Redesigning a minibinder against an Oceanospirillales histidine kinase

The target is a histidine kinase from Oceanospirillales, possibly a single domain of it: MNKLNLYPVYNVDELVYPDAQKAVSVDTPAMYFFTDFSENEPLVIEADVPAHIARQMMMMTHVRLKLVVDIQGHFLGVISAQDLQEQSILRRAAYNRIPREDVLVRELMTRRKDLHAFSLEEIATAKIRDVIDVLKDNHQQHCLVVDESNHQIRGIFSAGDISRKLRLPVDIQEGTNFSKVFTAVA

The starting minibinder is: HYKSEEDKFYEELFEQIDELEELLEEAKEENDDDDFDWESPYQKYFEAKFQELFEIMDEFIRANQ

Predicted structure:
């Protein structure tokens, strides 16, 4: 009754996929498209991690953005793969006249005070078309969603995730930004 | 008005960084690519060039400790 067995797979070759009958379009509610941190643990990194280490971690794991936190877990900003380019680390190191290994994530991150985000309340009644329209001239790859009532970072839109869910003809290998998403749906 | 040897080194380093970044932006425009991609051949080339500048800077720092 509560015993489990393993069986050979040799005659079972079909994979199950999500129900393809659900149509996803630019008129689909925006809530369908963002990564909700109440359901998906955010990818974080501490602000005092050396930038070259953060770069290696993101390259190895194919992660394009992490949320930057202090040692107590408080949100400080975001760090992207673009922020961690060699020239970015080099320029910071040269500016401060310090070795490469002394450049920290906190020095390259986009600080919380410089970030803009959607309101969760407004997103809850919006279509993904509305999100794309707001970001049409934005060359960034990600945009946060804030629950201001609870003072919480609730989630994130990814241009890559939006393009994949809408099946847009963009080159995922080169990365995607919101301007490219807009052009693809226009 | 007088520049130290250290100041002159970093001025020249910034000029080289700026020149490489200009060439990188030209390469992006020629390939119709305005996004970062770790794996592109031109990105790998420019990152190797920036790493050469890192090595020069690190040697200067060590020599002046």
């Amino acid at each position: 009754m509560n015993k489990l067995n393993l069986y050979p797979v040799y005659n079972v070759d079909e994979l199950v996929y999500p129900d393809a009958q659900k149509a996803v379009s630019v008129d689909t509610p925006a809530m369908y498209f963002f990564t909700d941190f109440s359901e998906n643990e955010p990818l974080v990194i501490e602000a005092d991690v050396p930038a070259h280490i953060a770069r290696q971690m993101m390259m190895m794991t194919h992660v394009r953005l992490k949320l930057v936190v202090d040692i107590q877990g408080h949100f400080l900003g975001v760090i992207s793969a673009q922020d961690l380019q060699e020239q970015s680390i080099l320029r910071r190191a040269a500016y401060n006249r310090i070795p490469r290994e002394d450049v920290l994530v906190r020095e390259l991150m986009t600080r919380r005070k410089d970030l803009h985000a959607f309101s969760l309340e407004e997103i809850a009644t919006a279509k993904i078309r509305d999100v794309i329209d707001v970001l049409k001239d934005n060359h960034q790859q990600h945009c946060l969603v804030v629950d201001e009532s609870n003072h919480q970072i609730r989630g994130i839109f990814s241009a890559g995730d939006i393009s994949r869910k809408l099946r847009l003809p963009v080159d995922i290998q080169e990365g995607t930004n919101f301007s490219k998403v807009f052009t693809a749906v226009a | 008005h007088y520049k130290s040897e250290e100041d002159k080194f970093y001025e020249e380093l910034f000029e080289q960084i700026d020149e490489l970044e200009e060439l990188l932006e030209e390469a992006k425009e020629e390939n119709d690519d305005d996004d970062f991609d770790w794996e592109s051949p031109y990105q790998k080339y420019f990152e190797a060039k920036f790493q050469e500048l890192f090595e020069i800077m690190d040697e200067f720092i060590r020599a002046n400790q």

All structures and effects on binding here come from computer predictions, not measurements.

The first design carries E25->Q/D58->E, and computed binding goes up. On the binder's second helix, D58 sits near the target's like-charged E101. The longer glutamate still does, but it also forms a salt bridge and a backbone hydrogen bond with the target's R100. Position 25 has no steady contact either way, so that extra reach is the likelier cause. This design becomes the reference, the best so far and the base for further substitutions.

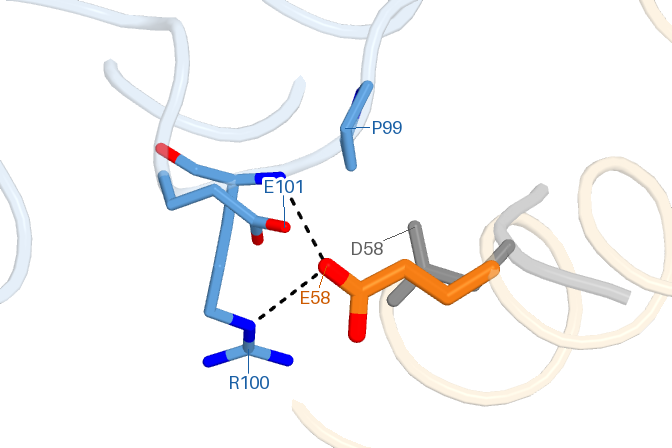
D58->E beside the target's P99, R100 and E101, with the old side chain gray, the new one orange and target residues blue. The close-ups each come from a single predicted structure, whose polar contacts are dashed; some don't hold up in repeat predictions, and the text doesn't count them.

With F14->W/E39->L/E58->R, computed binding drops sharply, and the model cannot place the binder with confidence. Tryptophan may crowd the spot where the first helix's F14 lies against the target's A94 and Y95, while arginine at 58 would put a positive charge by the target's R100. E39 has no steady contact to lose.

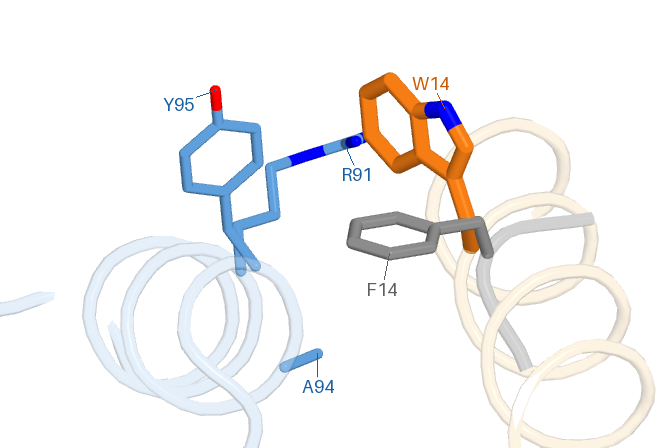
F14->W overlaid on the reference pose, with the target's R91, A94 and Y95.

D35->E/Q51->L/F54->T is superior by the score. In the binder's loop, E35 keeps the salt bridge to the target's K180, trades a hydrogen bond with N177 for one with the backbone of T176, and rests against G175. On the second helix, L51 replaces a hydrogen bond to the target's R100 with packing against E86 and R100, whose carbon stems can suit a leucine. T54 touches only R100, giving up phenylalanine's broad contact, while the binder's M57 now reaches the target's L90. The credit cannot be divided, and all three substitutions enter the new reference.

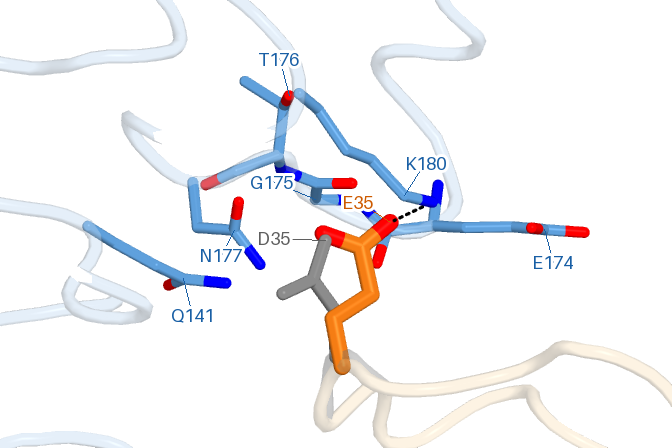
D35->E among the target's E174, G175, T176, N177 and K180.

Computed binding goes down with E35->D/L51->Q/T54->L. D35 still pairs with the target's K180 but lets go of G175 and T176, and Q51 only grazes E86 and R100. L54 adds contact with the target's E86 and L90 as the binder's M57 loses L90. Filling more space at 54 apparently does not make up for the two reversions.

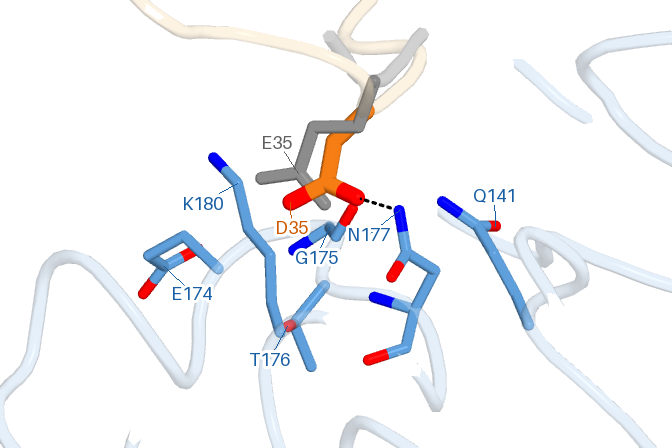
E35->D near the target's G175, T176, N177 and K180.

Y10->I/E35->A/T54->I is far inferior by the score. On the first helix, I10 keeps tyrosine's contact with the target's R97 but not with A94. A35, short and uncharged, touches only the target's T176, with no salt bridge or hydrogen bond. These losses plausibly outweigh the new contact between I54 and the target's L90. The reference stays.

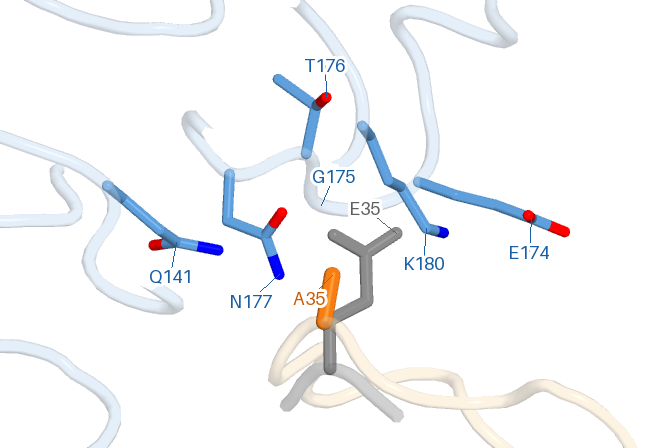
E35->A with the target's G175, T176 and K180.

E29->K/E39->N leaves computed binding about where it was, and neither substitution is kept. Neither position steadily touches the target, before or after. The binder's E35 shifts from the target's T176 and K180 to a hydrogen bond with Q141, suggesting that the loop has some choice of partners.

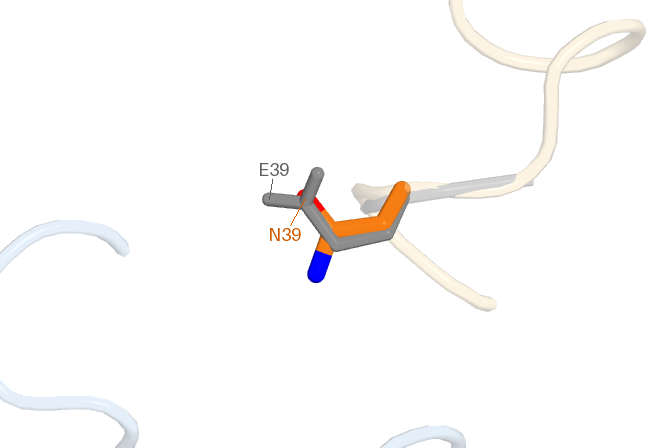
E39->N, with no target residue close enough to draw.

D18->G/D37->N/E47->D also scores about level with the reference. G18 gives up a salt bridge to the target's R91, though the binder's E21 now packs against that arginine. N37 removes a negative charge beside the target's E174, along with most of the contact. D47 loses a hydrogen bond to the backbone of the target's E86 but keeps the salt bridge to R55. Gains and losses may be cancelling.

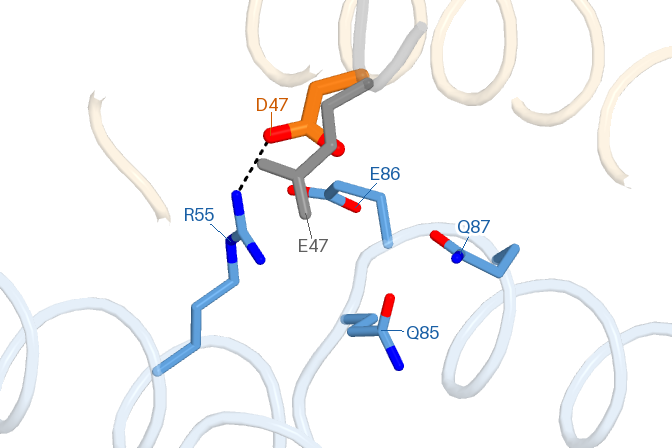
E47->D beside the target's R55, Q85 and E86.

For D7->Y/E35->L/L51->E, computed binding falls steeply and no reliable complex emerges. The substitutions remove the acids that pair with the target's R97 and K180, and put a new acid where L51 lies against the target's E86. Any of these changes in charge could be responsible.

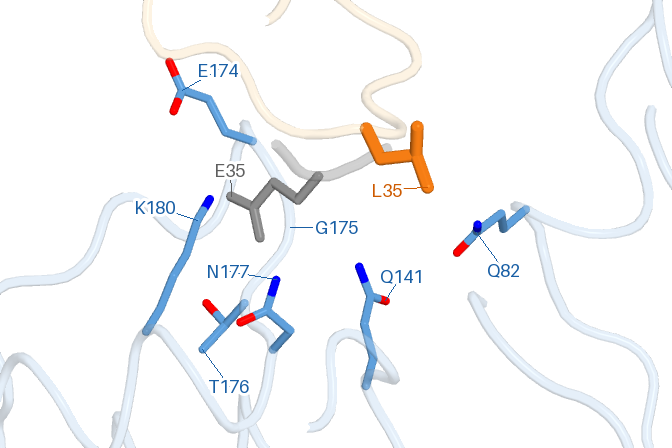
E35->L near the target's E174, T176 and K180.

D34->T/Q43->E makes little difference to the score and is set aside. The loop's D34 only brushes the target's H139, N177 and K180, and threonine makes no lasting contact. On the second helix, E43 loses glutamine's hydrogen bond to the target's Q85, which seems to be dispensable.

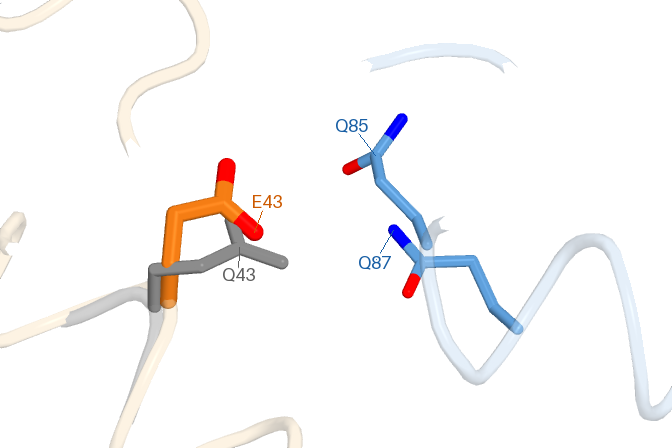
Q43->E with the target's Q85 and Q87.

Computed binding holds steady with Q43->E/I61->L, so the reference stands. E43 again barely reaches the target's Q85. Near the end of the second helix, leucine covers the target's I98 and P99 as isoleucine does, so this nonpolar patch appears to accept either shape.

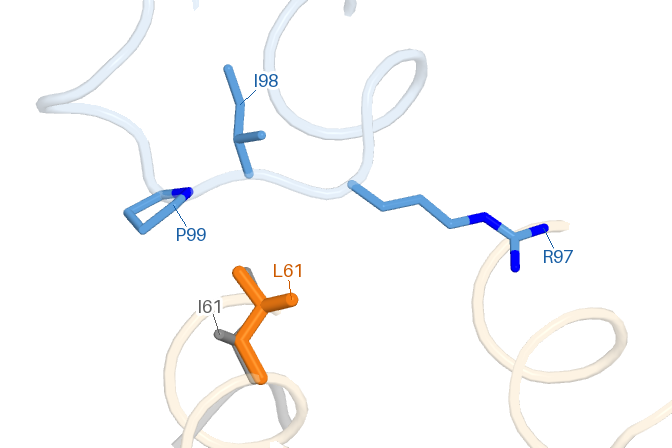
I61->L against the target's R97, I98 and P99.

Pairing E29->K/D34->T yields a near tie with the reference. Neither new side chain has a steady partner. The binder's E21 gains a hydrogen bond to the target's Q87, while E35 again loses its polar links to T176 and K180. That particular salt bridge therefore seems not to be essential.

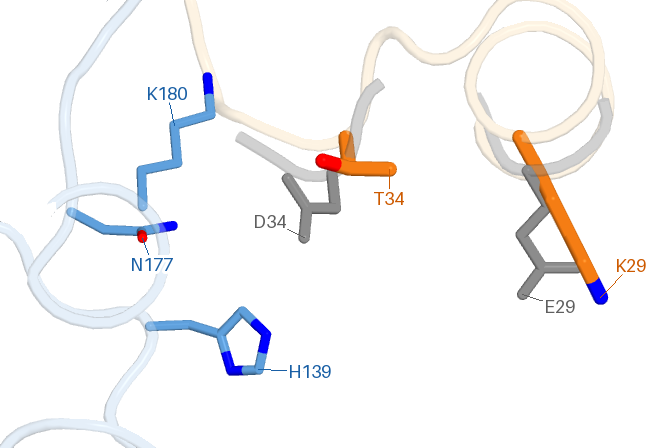
D34->T and E29->K, shown with the target's H139, N177 and K180.

Y10->W/D18->Y/F36->V is inferior by the score. W10 still lies against the target's A94 and R97, though the binder's E6 stops packing on R97. Y18 loses the salt bridge to the target's R91, but so did glycine in a design that held level. V36 keeps the backbone hydrogen bond to the target's R64 and the contacts with A81, Q82 and Q85. The smaller valine may fill that site less well, but the contacts do not settle the cause.

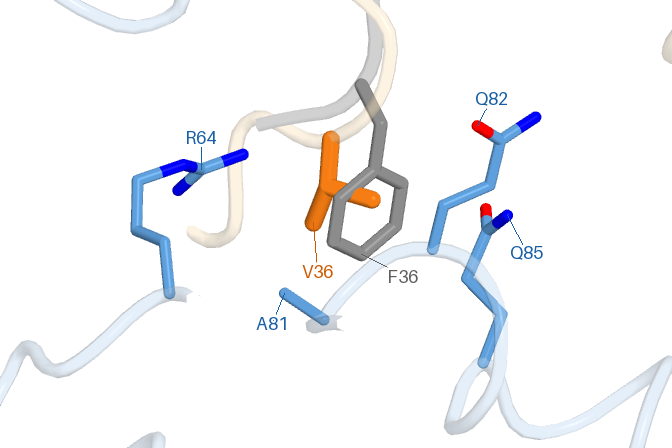
F36->V among the target's R64, A81, Q82 and Q85.

F14->L/I17->V/E47->A sends computed binding far down, leaving the binder's position uncertain. Two side chains on the first helix shrink where they cover the target's L90, R91, A94 and Y95, and alanine at 47 cannot pair with the target's R55. Thinner packing and the lost charge may both contribute.

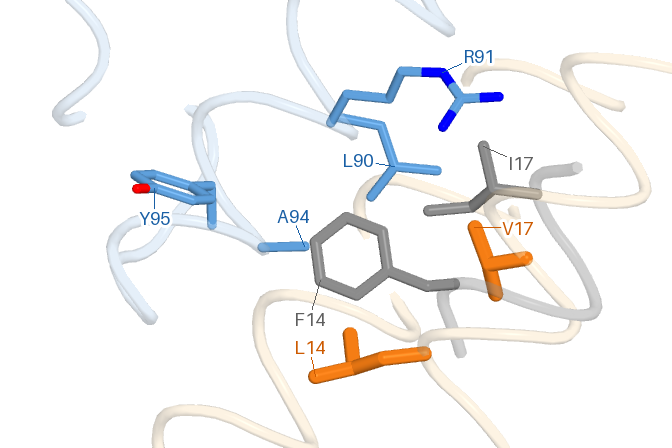
F14->L and I17->V laid onto the reference pose, with the target's L90, R91, A94 and Y95.

F50->I/L53->K scores far below the reference, with no dependable binding mode. Both original residues sit on the second helix and meet the target's L90, and F50 also spans E86 and Q87. Losing the ring while bringing a charge up against a leucine probably spoils this hydrophobic contact.

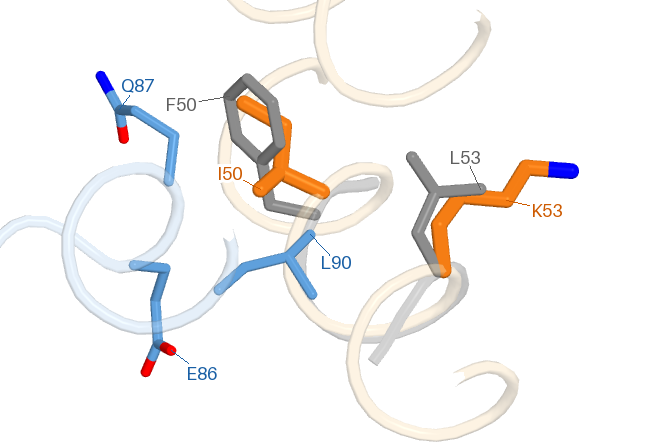
F50->I and L53->K overlaid on the reference pose, near the target's E86, Q87 and L90.

With D7->W/W38->Y/E47->N, computed binding plunges and the model finds no convincing fit. The acids that pair with the target's R97 and R55 are both gone, and a smaller ring replaces the loop tryptophan that lies across the target's R55, M59 and A81. The damage could come from any of these sites.

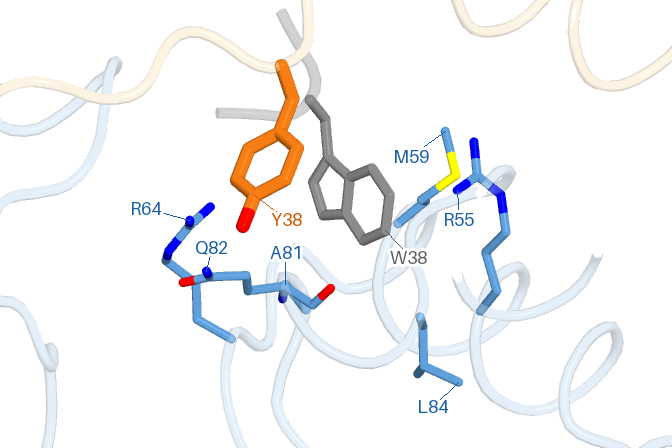
W38->Y superimposed on the reference pose, with the target's R55, M59 and A81.

F14->D/W38->G/E58->W is much inferior by the score, and its placement is unreliable. Aspartate brings a charge to the surface formed by the target's A94 and Y95, and glycine removes the side chain at 38 entirely. Tryptophan at 58 replaces an acid that hydrogen-bonds to the backbone of the target's R100. Losing both original rings is a plausible cause.

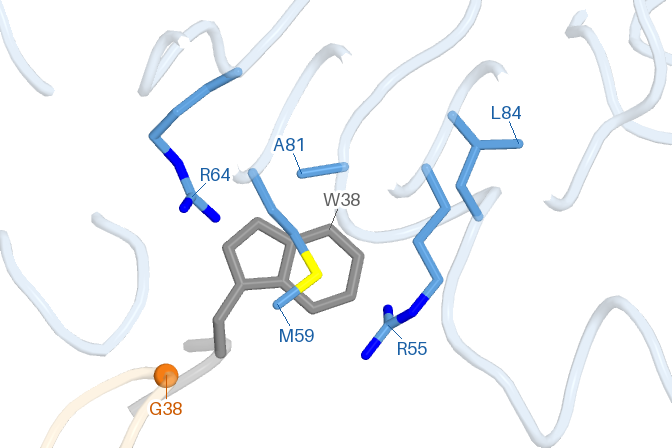
W38->G near the target's R55, M59 and A81.

Computed binding declines with W38->Y/E47->Y. Y38 keeps contact with the target's R55 and M59 but falls short of A81. Y47 rests on the target's R55 and E86 without glutamate's salt bridge or hydrogen bond. Tyrosine at 38 can thus support a modelled complex, so the larger drop with D7->W/W38->Y/E47->N probably involves the other substitutions.

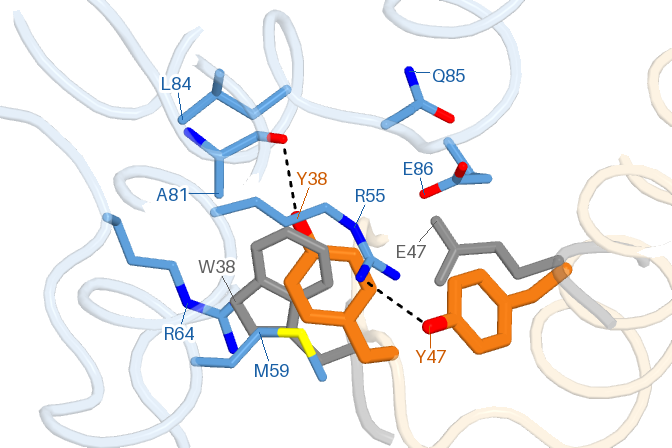
W38->Y and E47->Y with the target's R55, M59, A81 and E86.

The best design overall carries E25->Q/D35->E/Q51->L/F54->T/D58->E, is superior to the start by the score, and has a confidently predicted interface: HYKSEEDKFYEELFEQIDELEELLQEAKEENDDDEFDWESPYQKYFEAKFLELTEIMEEFIRANQ

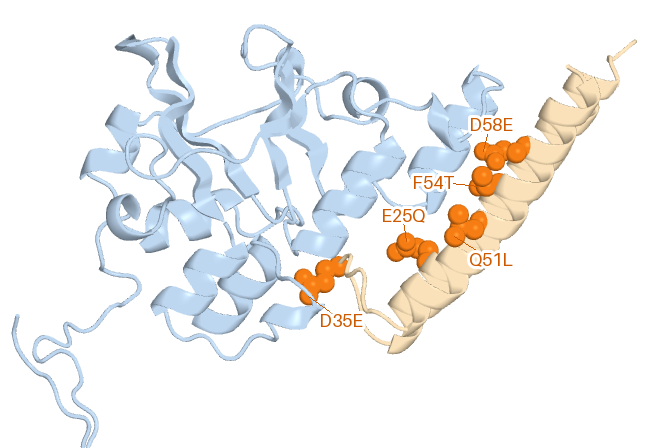
The final complex, with the target pale blue, the binder pale orange and the side chains changed from the start as orange spheres.

The predictions favor a binder that covers the target's helix from E86 to Y95 with nonpolar side chains: Y10, F14 and I17 on one binder helix, and F50, L53 and M57 on the other. Isoleucine or leucine at 61 suits the target's I98 and P99, while the loop's F36 and W38 cover the area around its A81 and M59. Since substitutions always came in groups, these preferences are inferences.

Around that packing, the predictions favor acids facing the target's basic residues: D7 at R97, glutamate or aspartate at 47 by R55, E58 at R100, and E35 near K180. E35 does best together with leucine at 51 and a small threonine at 54. Binder positions 29, 34, 39 and 43 look tolerant. The changes to avoid are shrinking the large hydrophobic side chains, putting charges at 14 or 53, replacing F14 with a bulkier ring, and swapping the acids at 7, 35, 47 or 58 for uncharged or positive residues.